# Mutating a nanobody against a thiamine-binding protein domain-containing protein

The target, a bacterial thiamine-binding protein domain-containing protein: MSVLLEFSMFPIDKGESISEYVSRVLSVIDGGGVSYRLTAMGTVLETETLDDALRFIREGYAKLEPDCNRVSVYAKLDIRKGKSGRMQQKVESVEKKVGKKLKTA

The starting nanobody, numbered sequentially along its chain: QWQLVESGGGLVQAGGSLRLSCTASGFTGILKMMGWYRQTAGNEREWVAFIDRYLNPIYADSVKGRFTISRDNAKNTVYLQMNSLKPEDTAVYYCAAIVMSWGDAKMYWGQGTPVTVSS

The two are predicted to dock like this:
Amino acid sequence: MSVLLEFSMFPIDKGESISEYVSRVLSVIDGGGVSYRLTAMGTVLETETLDDALRFIREGYAKLEPDCNRVSVYAKLDIRKGKSGRMQQKVESVEKKVGKKLKTA
Amino acid sequence: QWQLVESGGGLVQAGGSLRLSCTASGFTGILKMMGWYRQTAGNEREWVAFIDRYLNPIYADSVKGRFTISRDNAKNTVYLQMNSLKPEDTAVYYCAAIVMSWGDAKMYWGQGTPVTVSS
Repeated sequence: MSVLLEFSMFPIDKGESISEYVSRVLSVIDGGGVSYRLTAMGTVLETETLDDALRFIREGYAKLEPDCNRVSVYAKLDIRKGKSGRMQQKVESVEKKVGKKLKTA
Repeated sequence: QWQLVESGGGLVQAGGSLRLSCTASGFTGILKMMGWYRQTAGNEREWVAFIDRYLNPIYADSVKGRFTISRDNAKNTVYLQMNSLKPEDTAVYYCAAIVMSWGDAKMYWGQGTPVTVSS
């Protein structure tokens, strides 16, 4: 199974400093052992199960909960049975066109 | 260069109404949310209301039921209709935009528009 999660999470009660909080959430994704990509709309990551995708949302929020009183979360899930490695396949296609390796961690 | 241009502030009697507007231009990222903060003298800025690009609003508890936020995506303009104003609503109101770019989010501020609610 391939679950693509396009997602962004940020506080609205912190004013000018929201980038620090966004970086905590990105660190959870970066350290989570999954393919992910930063995009203009947020972050896209691929998991093998729906539960894994939801876990990243939960763990991302856990990094904000202690000191953020209002958090906005945007999540779009695209679930496809019988597929895997959709993020890797797209990255490899782009790398062939540009002739260099892109960050996929 | 990016801009947030606010208008609509002023002096009003308690129980009265005002409508604020703010137009965003020149941003290179996605205007994920637009909204309003306010700041009273000697205090930190506090958020008031935000609306996302899908027109879903959220409100601070102190203004819920009295203020209405709306957004025109074609004009990149956000509006705050403030009804049943109280002296406690006296503040400088700042337009704010949360802009997404490459996985990061940043908040941008307008110059502020003063609102005074007299008793």

All structures and binding outcomes here are computational predictions, and none has been measured.

## Ile30Ser

Relative to the starting design, our first reference, Ile30Ser is predicted to bind far better. In CDR1, isoleucine rests against target Met41, whereas the small, polar serine only grazes Ala40 and Met41. Elsewhere, binder Ala105 trades a hydrogen bond to target Ser19 for packing on Ile18. Less bulk may let the nanobody settle differently, though the contacts hardly explain so large a gain. This candidate becomes the reference.

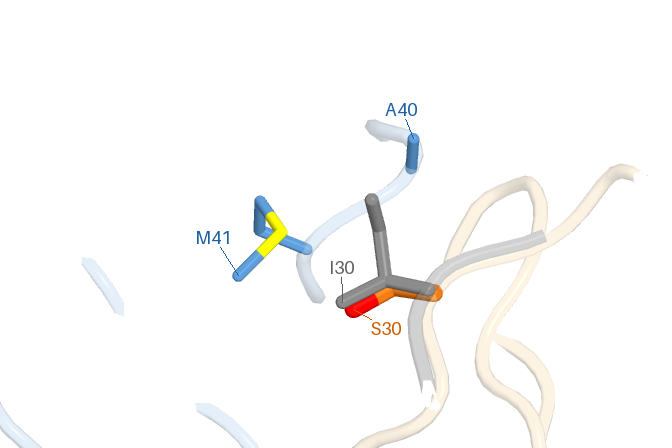
Ile30Ser beside target Ala40 and Met41, with the old side chain gray, the new one orange and target residues blue. These views use one predicted model apiece and draw its polar contacts as dashes; the discussion ignores those that don't recur across predictions.

## Ser30Ile, Lys32Phe, Met100Leu and Ser101Asp

Together, these mutations are expected to make a looser binder than the reference. Phe32 gains nonpolar contact with target Phe10, Met41 and Tyr74, but cannot make lysine's hydrogen bond to the Met41 backbone. In CDR3, Leu100 loses target Gly42, and Asp101 stays peripheral. Restoring Ile30 could by itself account for the decline. The reference stands.

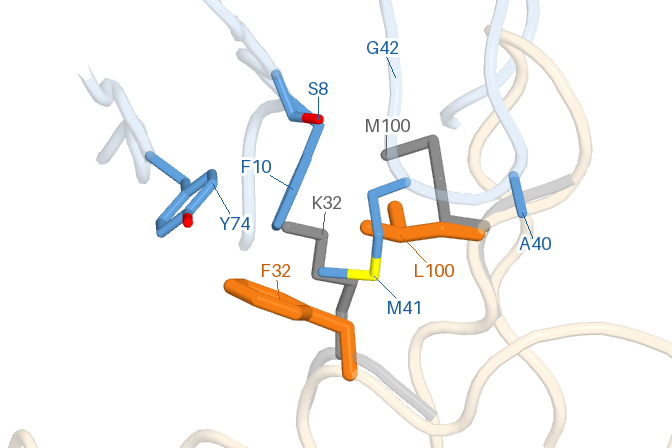
Met100Leu and Lys32Phe near target Phe10, Met41, Gly42 and Tyr74.

## Ser30Ile, Lys32Gln, Ile58Val and Met100Pro

With these mutations, the modelled binder grips the target far worse, and none is kept. No reliable pose emerges, so only the old contacts can guide us. Binder Lys32 bonds to target Met41, Ile58 lies against Ile12 and Arg70, and Met100 covers Phe10, Met41 and Gly42. Shorter side chains may miss these partners, and proline may distort CDR3.

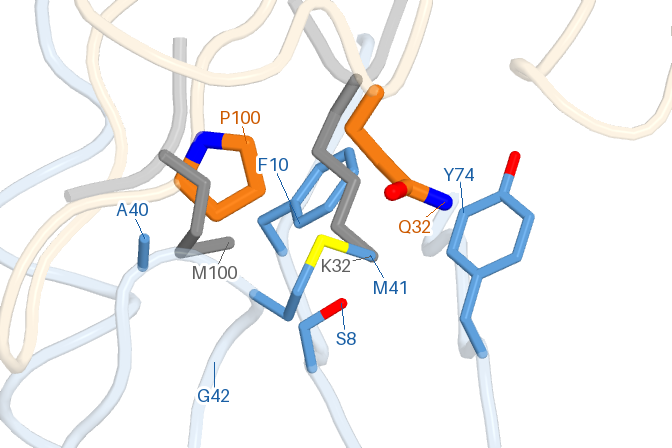
Lys32Gln and Met100Pro near target Phe10, Met41 and Gly42.

## Ala105Val

In the Ala105Val variant, predicted recognition of the target is far poorer than in the reference. This CDR3 alanine touches target Ile18, while valine also reaches Phe10 and Val22 and makes a backbone hydrogen bond to Ser19. However, binder Met100 leaves target Phe10, and binder Tyr59 loses its backbone bond to target Arg70. Better local packing seems to cost contacts elsewhere, and the candidate is set aside.

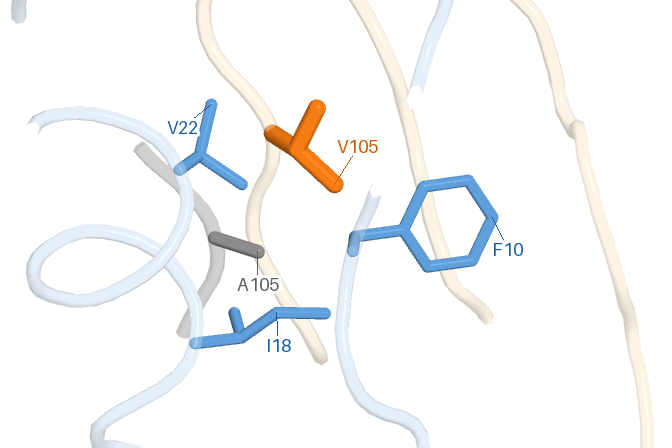
Ala105Val beside target Phe10, Ile18 and Val22.

## Ser30Ile, Arg53Leu, Ile58His and Trp102Phe

When these mutations enter the reference, computed binding is greatly weakened. In CDR2, the more polar His58 only brushes target Ile12 and Arg70, where isoleucine packs, and Leu53 has no stable partner. Binder Asp52 also loses its hydrogen bond to target Tyr74, although Phe102 preserves the backbone bond to target Thr39. With Ile30 back as well, no single cause can be isolated. The reference is unchanged.

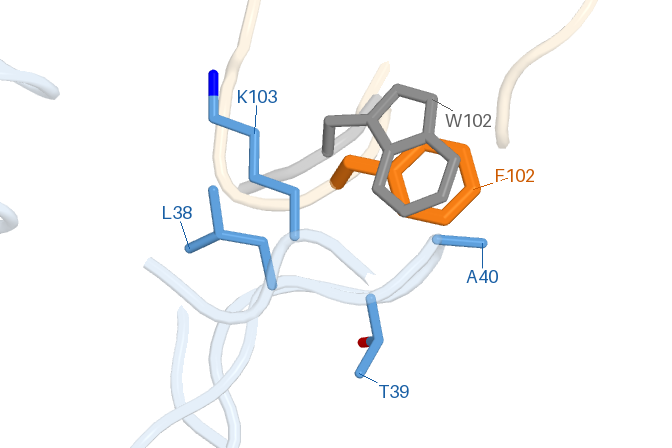
Trp102Phe near target Leu38, Thr39, Ala40 and Lys103.

## Asp52Asn

The binder with Asp52Asn is predicted to fall far short of the reference. This CDR2 aspartate both packs against and hydrogen-bonds to target Tyr74, and with asparagine the complex cannot be placed confidently. The two side chains are similar in size, which suggests that the charged carboxylate, a stronger acceptor for a tyrosine hydroxyl, is what matters. Asp52 stays.

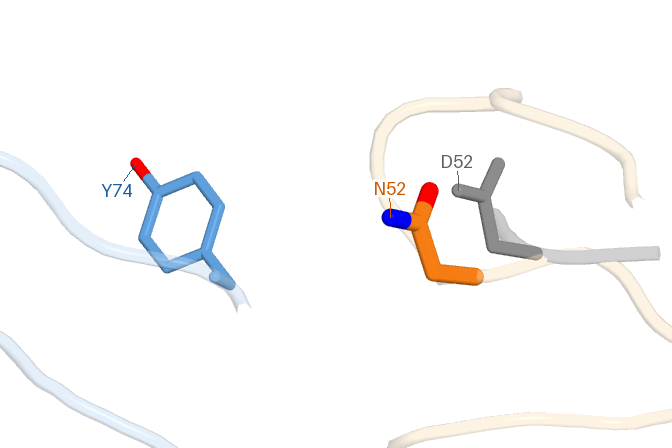
Asp52Asn beside target Tyr74.

## Tyr54Trp, Trp102Phe, Ala105Val and Lys106His

Relative to the reference, this combination is predicted to bind better. Trp54 keeps an aromatic ring against target Tyr74. Phe102 retains its backbone bond to target Thr39 and now packs there instead of on target Lys103. Val105 fills out the hydrophobic patch of target Phe10, Ile18 and Val22 and bonds backbone to backbone with Ser19, while His106 makes only glancing contact.

Ala105Val alone is strongly unfavorable, so its effect appears to depend on its companions, perhaps through how CDR3 sits. All four mutations pass into the new reference.

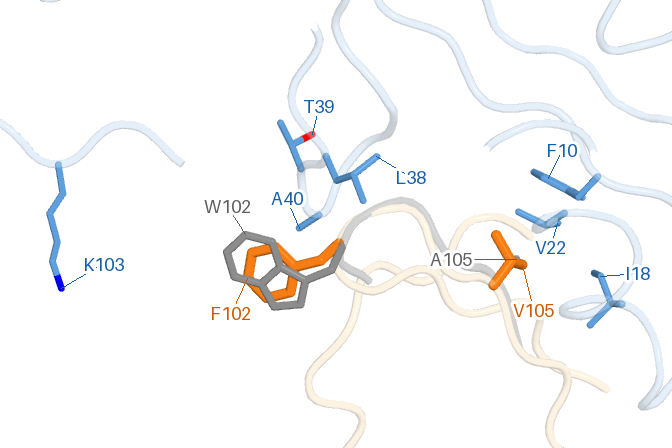
Ala105Val and Trp102Phe near target Phe10, Ile18, Val22, Thr39 and Lys103.

## Ser30Tyr, Met33Phe, Ile98Trp and Val105Phe

These mutations are expected to make a far looser binder, and they are dropped. In the reference, binder Met33, Ile98 and Val105 converge on target Phe10, and Ser30 sits lightly beside target Met41. The candidate has no dependable pose, but large aromatic rings at all four positions plausibly overcrowd the interface.

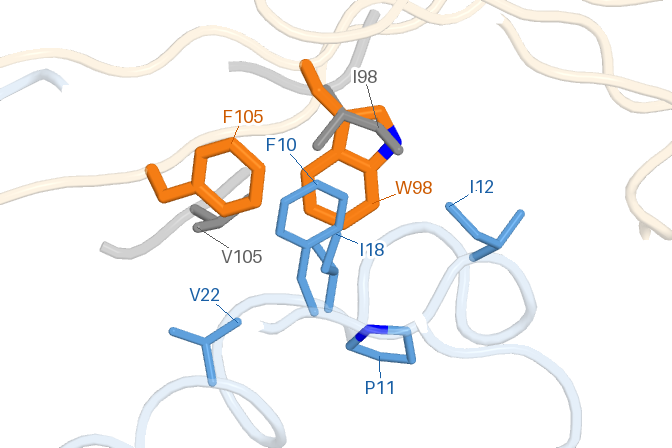
Val105Phe and Ile98Trp laid onto the reference pose, near target Phe10, Ile18 and Val22.

## Gly103Ala

With Gly103Ala, the modelled binder grips the target far worse. This CDR3 glycine pairs its backbone with that of target Thr39, and adding just a methyl group leaves the binding geometry uncertain. The pairing may need either the close approach or the unusual backbone angles that glycine allows. Gly103 is retained.

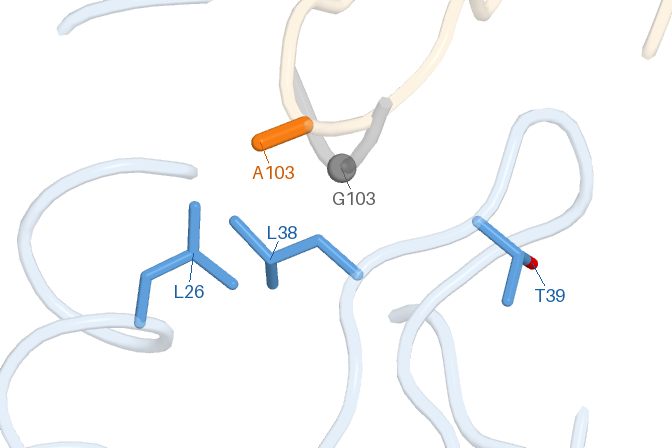
Gly103Ala beside target Leu26, Leu38 and Thr39.

## Val105Thr

In the Val105Thr variant, predicted recognition is far poorer than in the reference. Threonine has valine's branched shape, with a hydroxyl replacing one methyl. It keeps contact with target Ile18, Val22 and Ser19 but loses Phe10, and binder Met107 comes off target Ile18. A polar group probably suits this hydrophobic patch poorly, so valine remains.

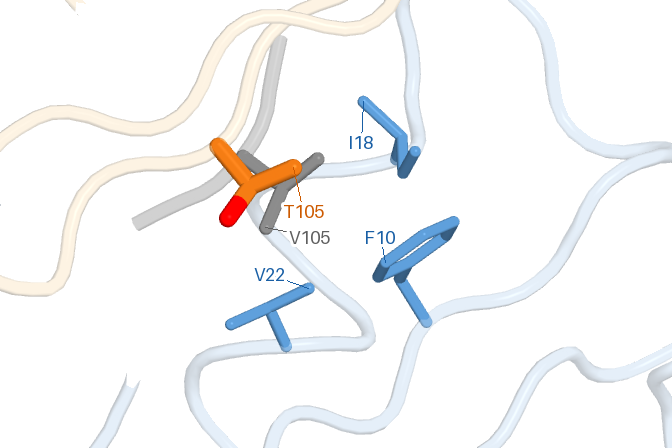
Val105Thr near target Phe10, Ile18 and Val22, with the old binder laid onto the new pose.

## Met33Leu, Phe102Leu, Gly103Leu and Met107His

When these mutations are introduced, computed binding is sharply weakened, and the reference holds. No trustworthy pose results. In the reference, binder Met33 meets target Phe10, Met107 meets Gly15 and Ile18, and Phe102 and Gly103 pair with Thr39. Since even alanine is poorly tolerated at 103, leucine there may be explanation enough.

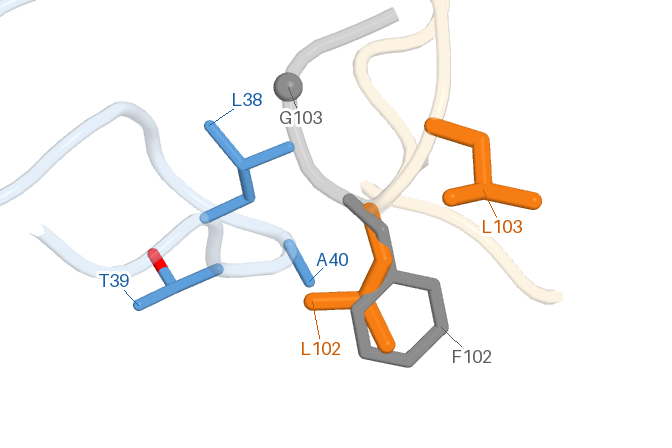
Gly103Leu and Phe102Leu laid onto the reference pose, beside target Leu38, Thr39 and Ala40.

## Phe50Met, Arg53Asn, Gly103Lys and Met107Phe

This candidate is predicted to underperform the reference by a wide margin and is discarded. Binder positions 102 and 103 both lose their backbone bonds to target Thr39, again consistent with a need for glycine. Met50 only skims target Ile12, Asn53 gives up target Met41, and Phe107 exchanges target Ile18 for Glu16. Any of these changes may contribute.

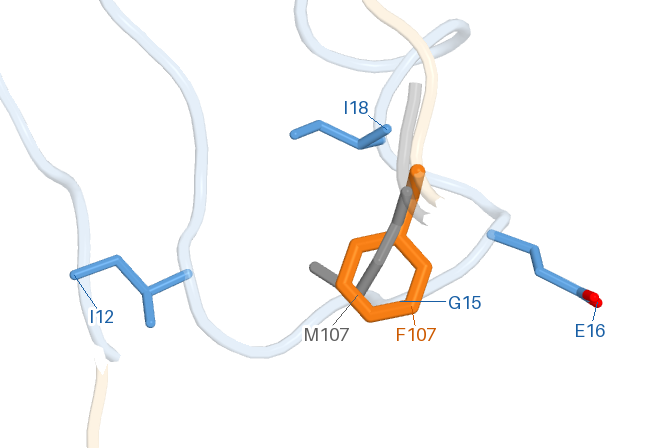
Met107Phe near target Ile12, Gly15, Glu16 and Ile18.

## Asp52Ser, Arg53His, Phe102Trp and Asp104Asn

Relative to the reference, this set is predicted to bind far worse and is not adopted. Its pose is unresolved. Tryptophan at 102 works in earlier references, and binder Asp104 scarcely meets target Ser19. Suspicion therefore falls on removing the carboxylate that bonds to target Tyr74, although binder Arg53's packing on target Met41 may matter too.

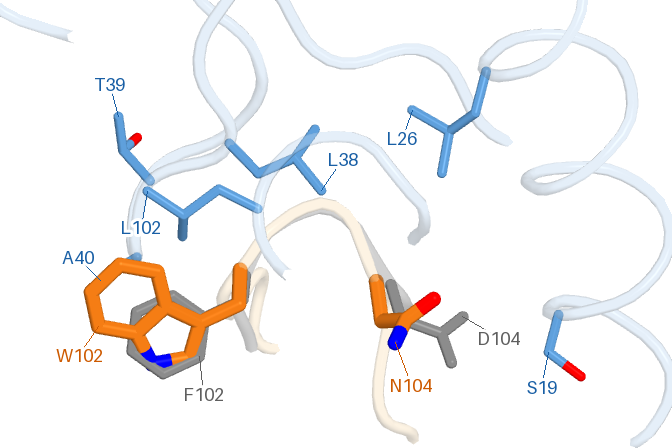
Phe102Trp and Asp104Asn near target Ser19, Leu38 and Thr39.

## Val105Pro

Val105Pro is expected to make the binder far looser than the reference. Proline still touches target Ile18 and Val22 but misses Phe10. It keeps a hydrogen bond to target Ser19, though no longer between backbones. Its rigid ring and missing amide hydrogen may reshape the loop, which would fit binder Phe102 losing its packing on target Thr39. Valine is kept.

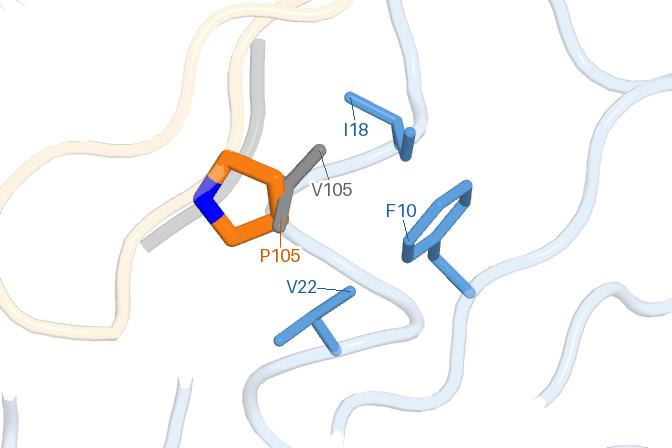
Val105Pro beside target Phe10, Ile18 and Val22.

## Met33Ser

With Met33Ser, the modelled binder grips the target far worse. The CDR1 methionine lies against target Phe10, and the serine variant finds no convincing pose. A short, polar side chain probably cannot reach that ring and leaves a gap in the hydrophobic packing. Met33 stays.

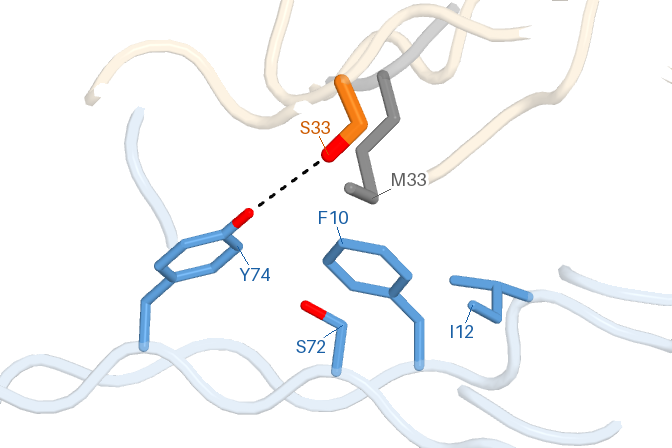
Met33Ser near target Phe10, Ile12, Ser72 and Tyr74.

## Met33Ile, Ile58Asp, Ile98Met and Met100Leu

In this variant, predicted recognition is far poorer, and the reference carries on. The new contacts cannot be assigned reliably. Asp58 puts a charge where isoleucine packs against target Ile12 and Arg70, while the other mutations reshape side chains covering target Phe10, Ile18 and Met41. Either the charge or the altered fit could be responsible.

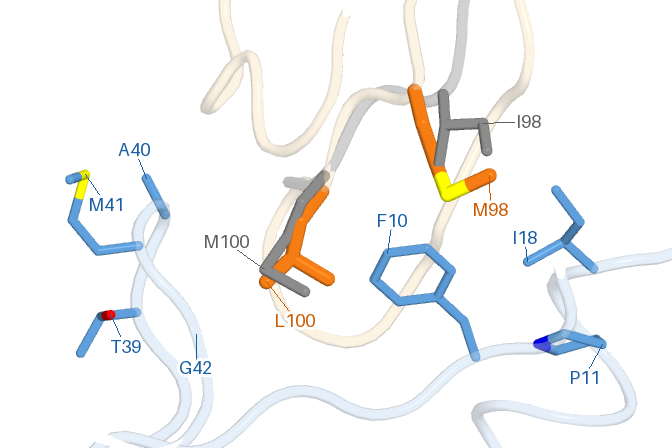
Met100Leu and Ile98Met near target Phe10, Ile18, Met41 and Gly42.

## Met100Leu

The binder with Met100Leu alone roughly matches the reference in predicted binding. Methionine spans target Ser8, Ala40, Met41 and Gly42, whereas leucine keeps only Met41. New packing elsewhere, including binder Lys32 on target Tyr74 and binder Met33 on target Ile12, may compensate. This suggests that the previous candidate suffers mainly from its other mutations. With no clear gain, the reference keeps Met100.

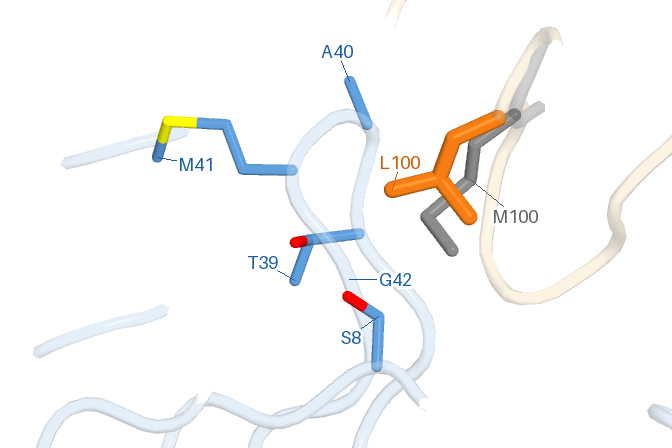
Met100Leu beside target Ser8, Ala40, Met41 and Gly42.

## Leu31Ile

Relative to the reference, Leu31Ile is predicted to bind better. Neither side chain at this CDR1 position has a lasting contact with the target, and the only contact change is that binder Arg53 stops packing on target Met41. That does not explain the gain, which may come from an effect on loop shape. The mutation is carried forward.

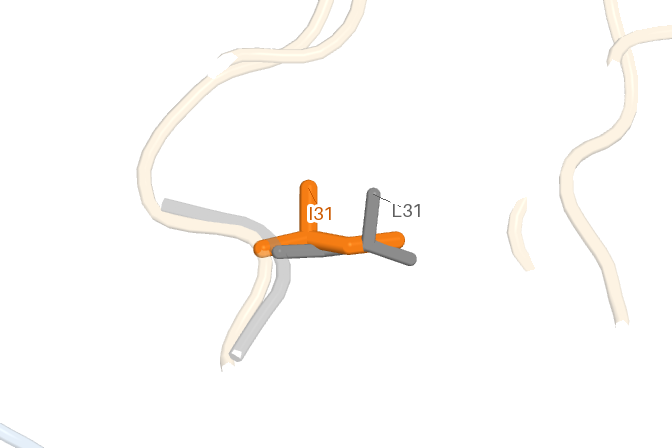
Leu31Ile, with no target residue close enough to be drawn.

## The resulting design

The best design overall carries Ile30Ser, Leu31Ile, Tyr54Trp, Trp102Phe, Ala105Val and Lys106His. Its interface is modelled with confidence, and it is predicted to bind far better than the start.

Its sequence: QWQLVESGGGLVQAGGSLRLSCTASGFTGSIKMMGWYRQTAGNEREWVAFIDRWLNPIYADSVKGRFTISRDNAKNTVYLQMNSLKPEDTAVYYCAAIVMSFGDVHMYWGQGTPVTVSS

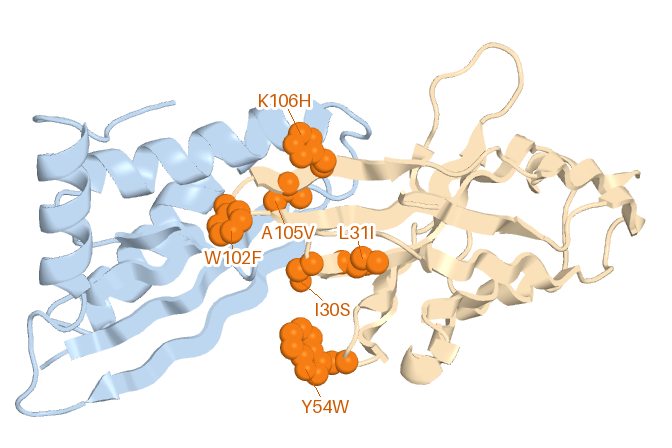
The final complex, with the target pale blue, the binder pale orange and side chains that differ from the start as orange spheres.

## What this target wants from a binder

The predictions favor nonpolar side chains of moderate size around target Phe10, Ile18 and Val22, supplied by binder Met33, Ile98, Val105 and Met107. Valine at 105 is favored alongside Trp54, Phe102 and His106, but not alone. Binder Trp47, Phe50 and Ile58 cover target Ile12, and either methionine or leucine at 100 serves against target Met41.

The favored polar anchors are binder Asp52 to target Tyr74, the backbone of binder Phe102 and Gly103 to target Thr39, and binder Tyr37 to the backbone of target Ile12, Lys14 and Gly15. At the edge of the interface, serine is preferred at binder position 30 and isoleucine at 31.

The predictions argue against neutralizing Asp52, replacing Gly103, shrinking Met33 to serine, putting threonine or proline at 105, or crowding target Phe10 with several aromatic rings.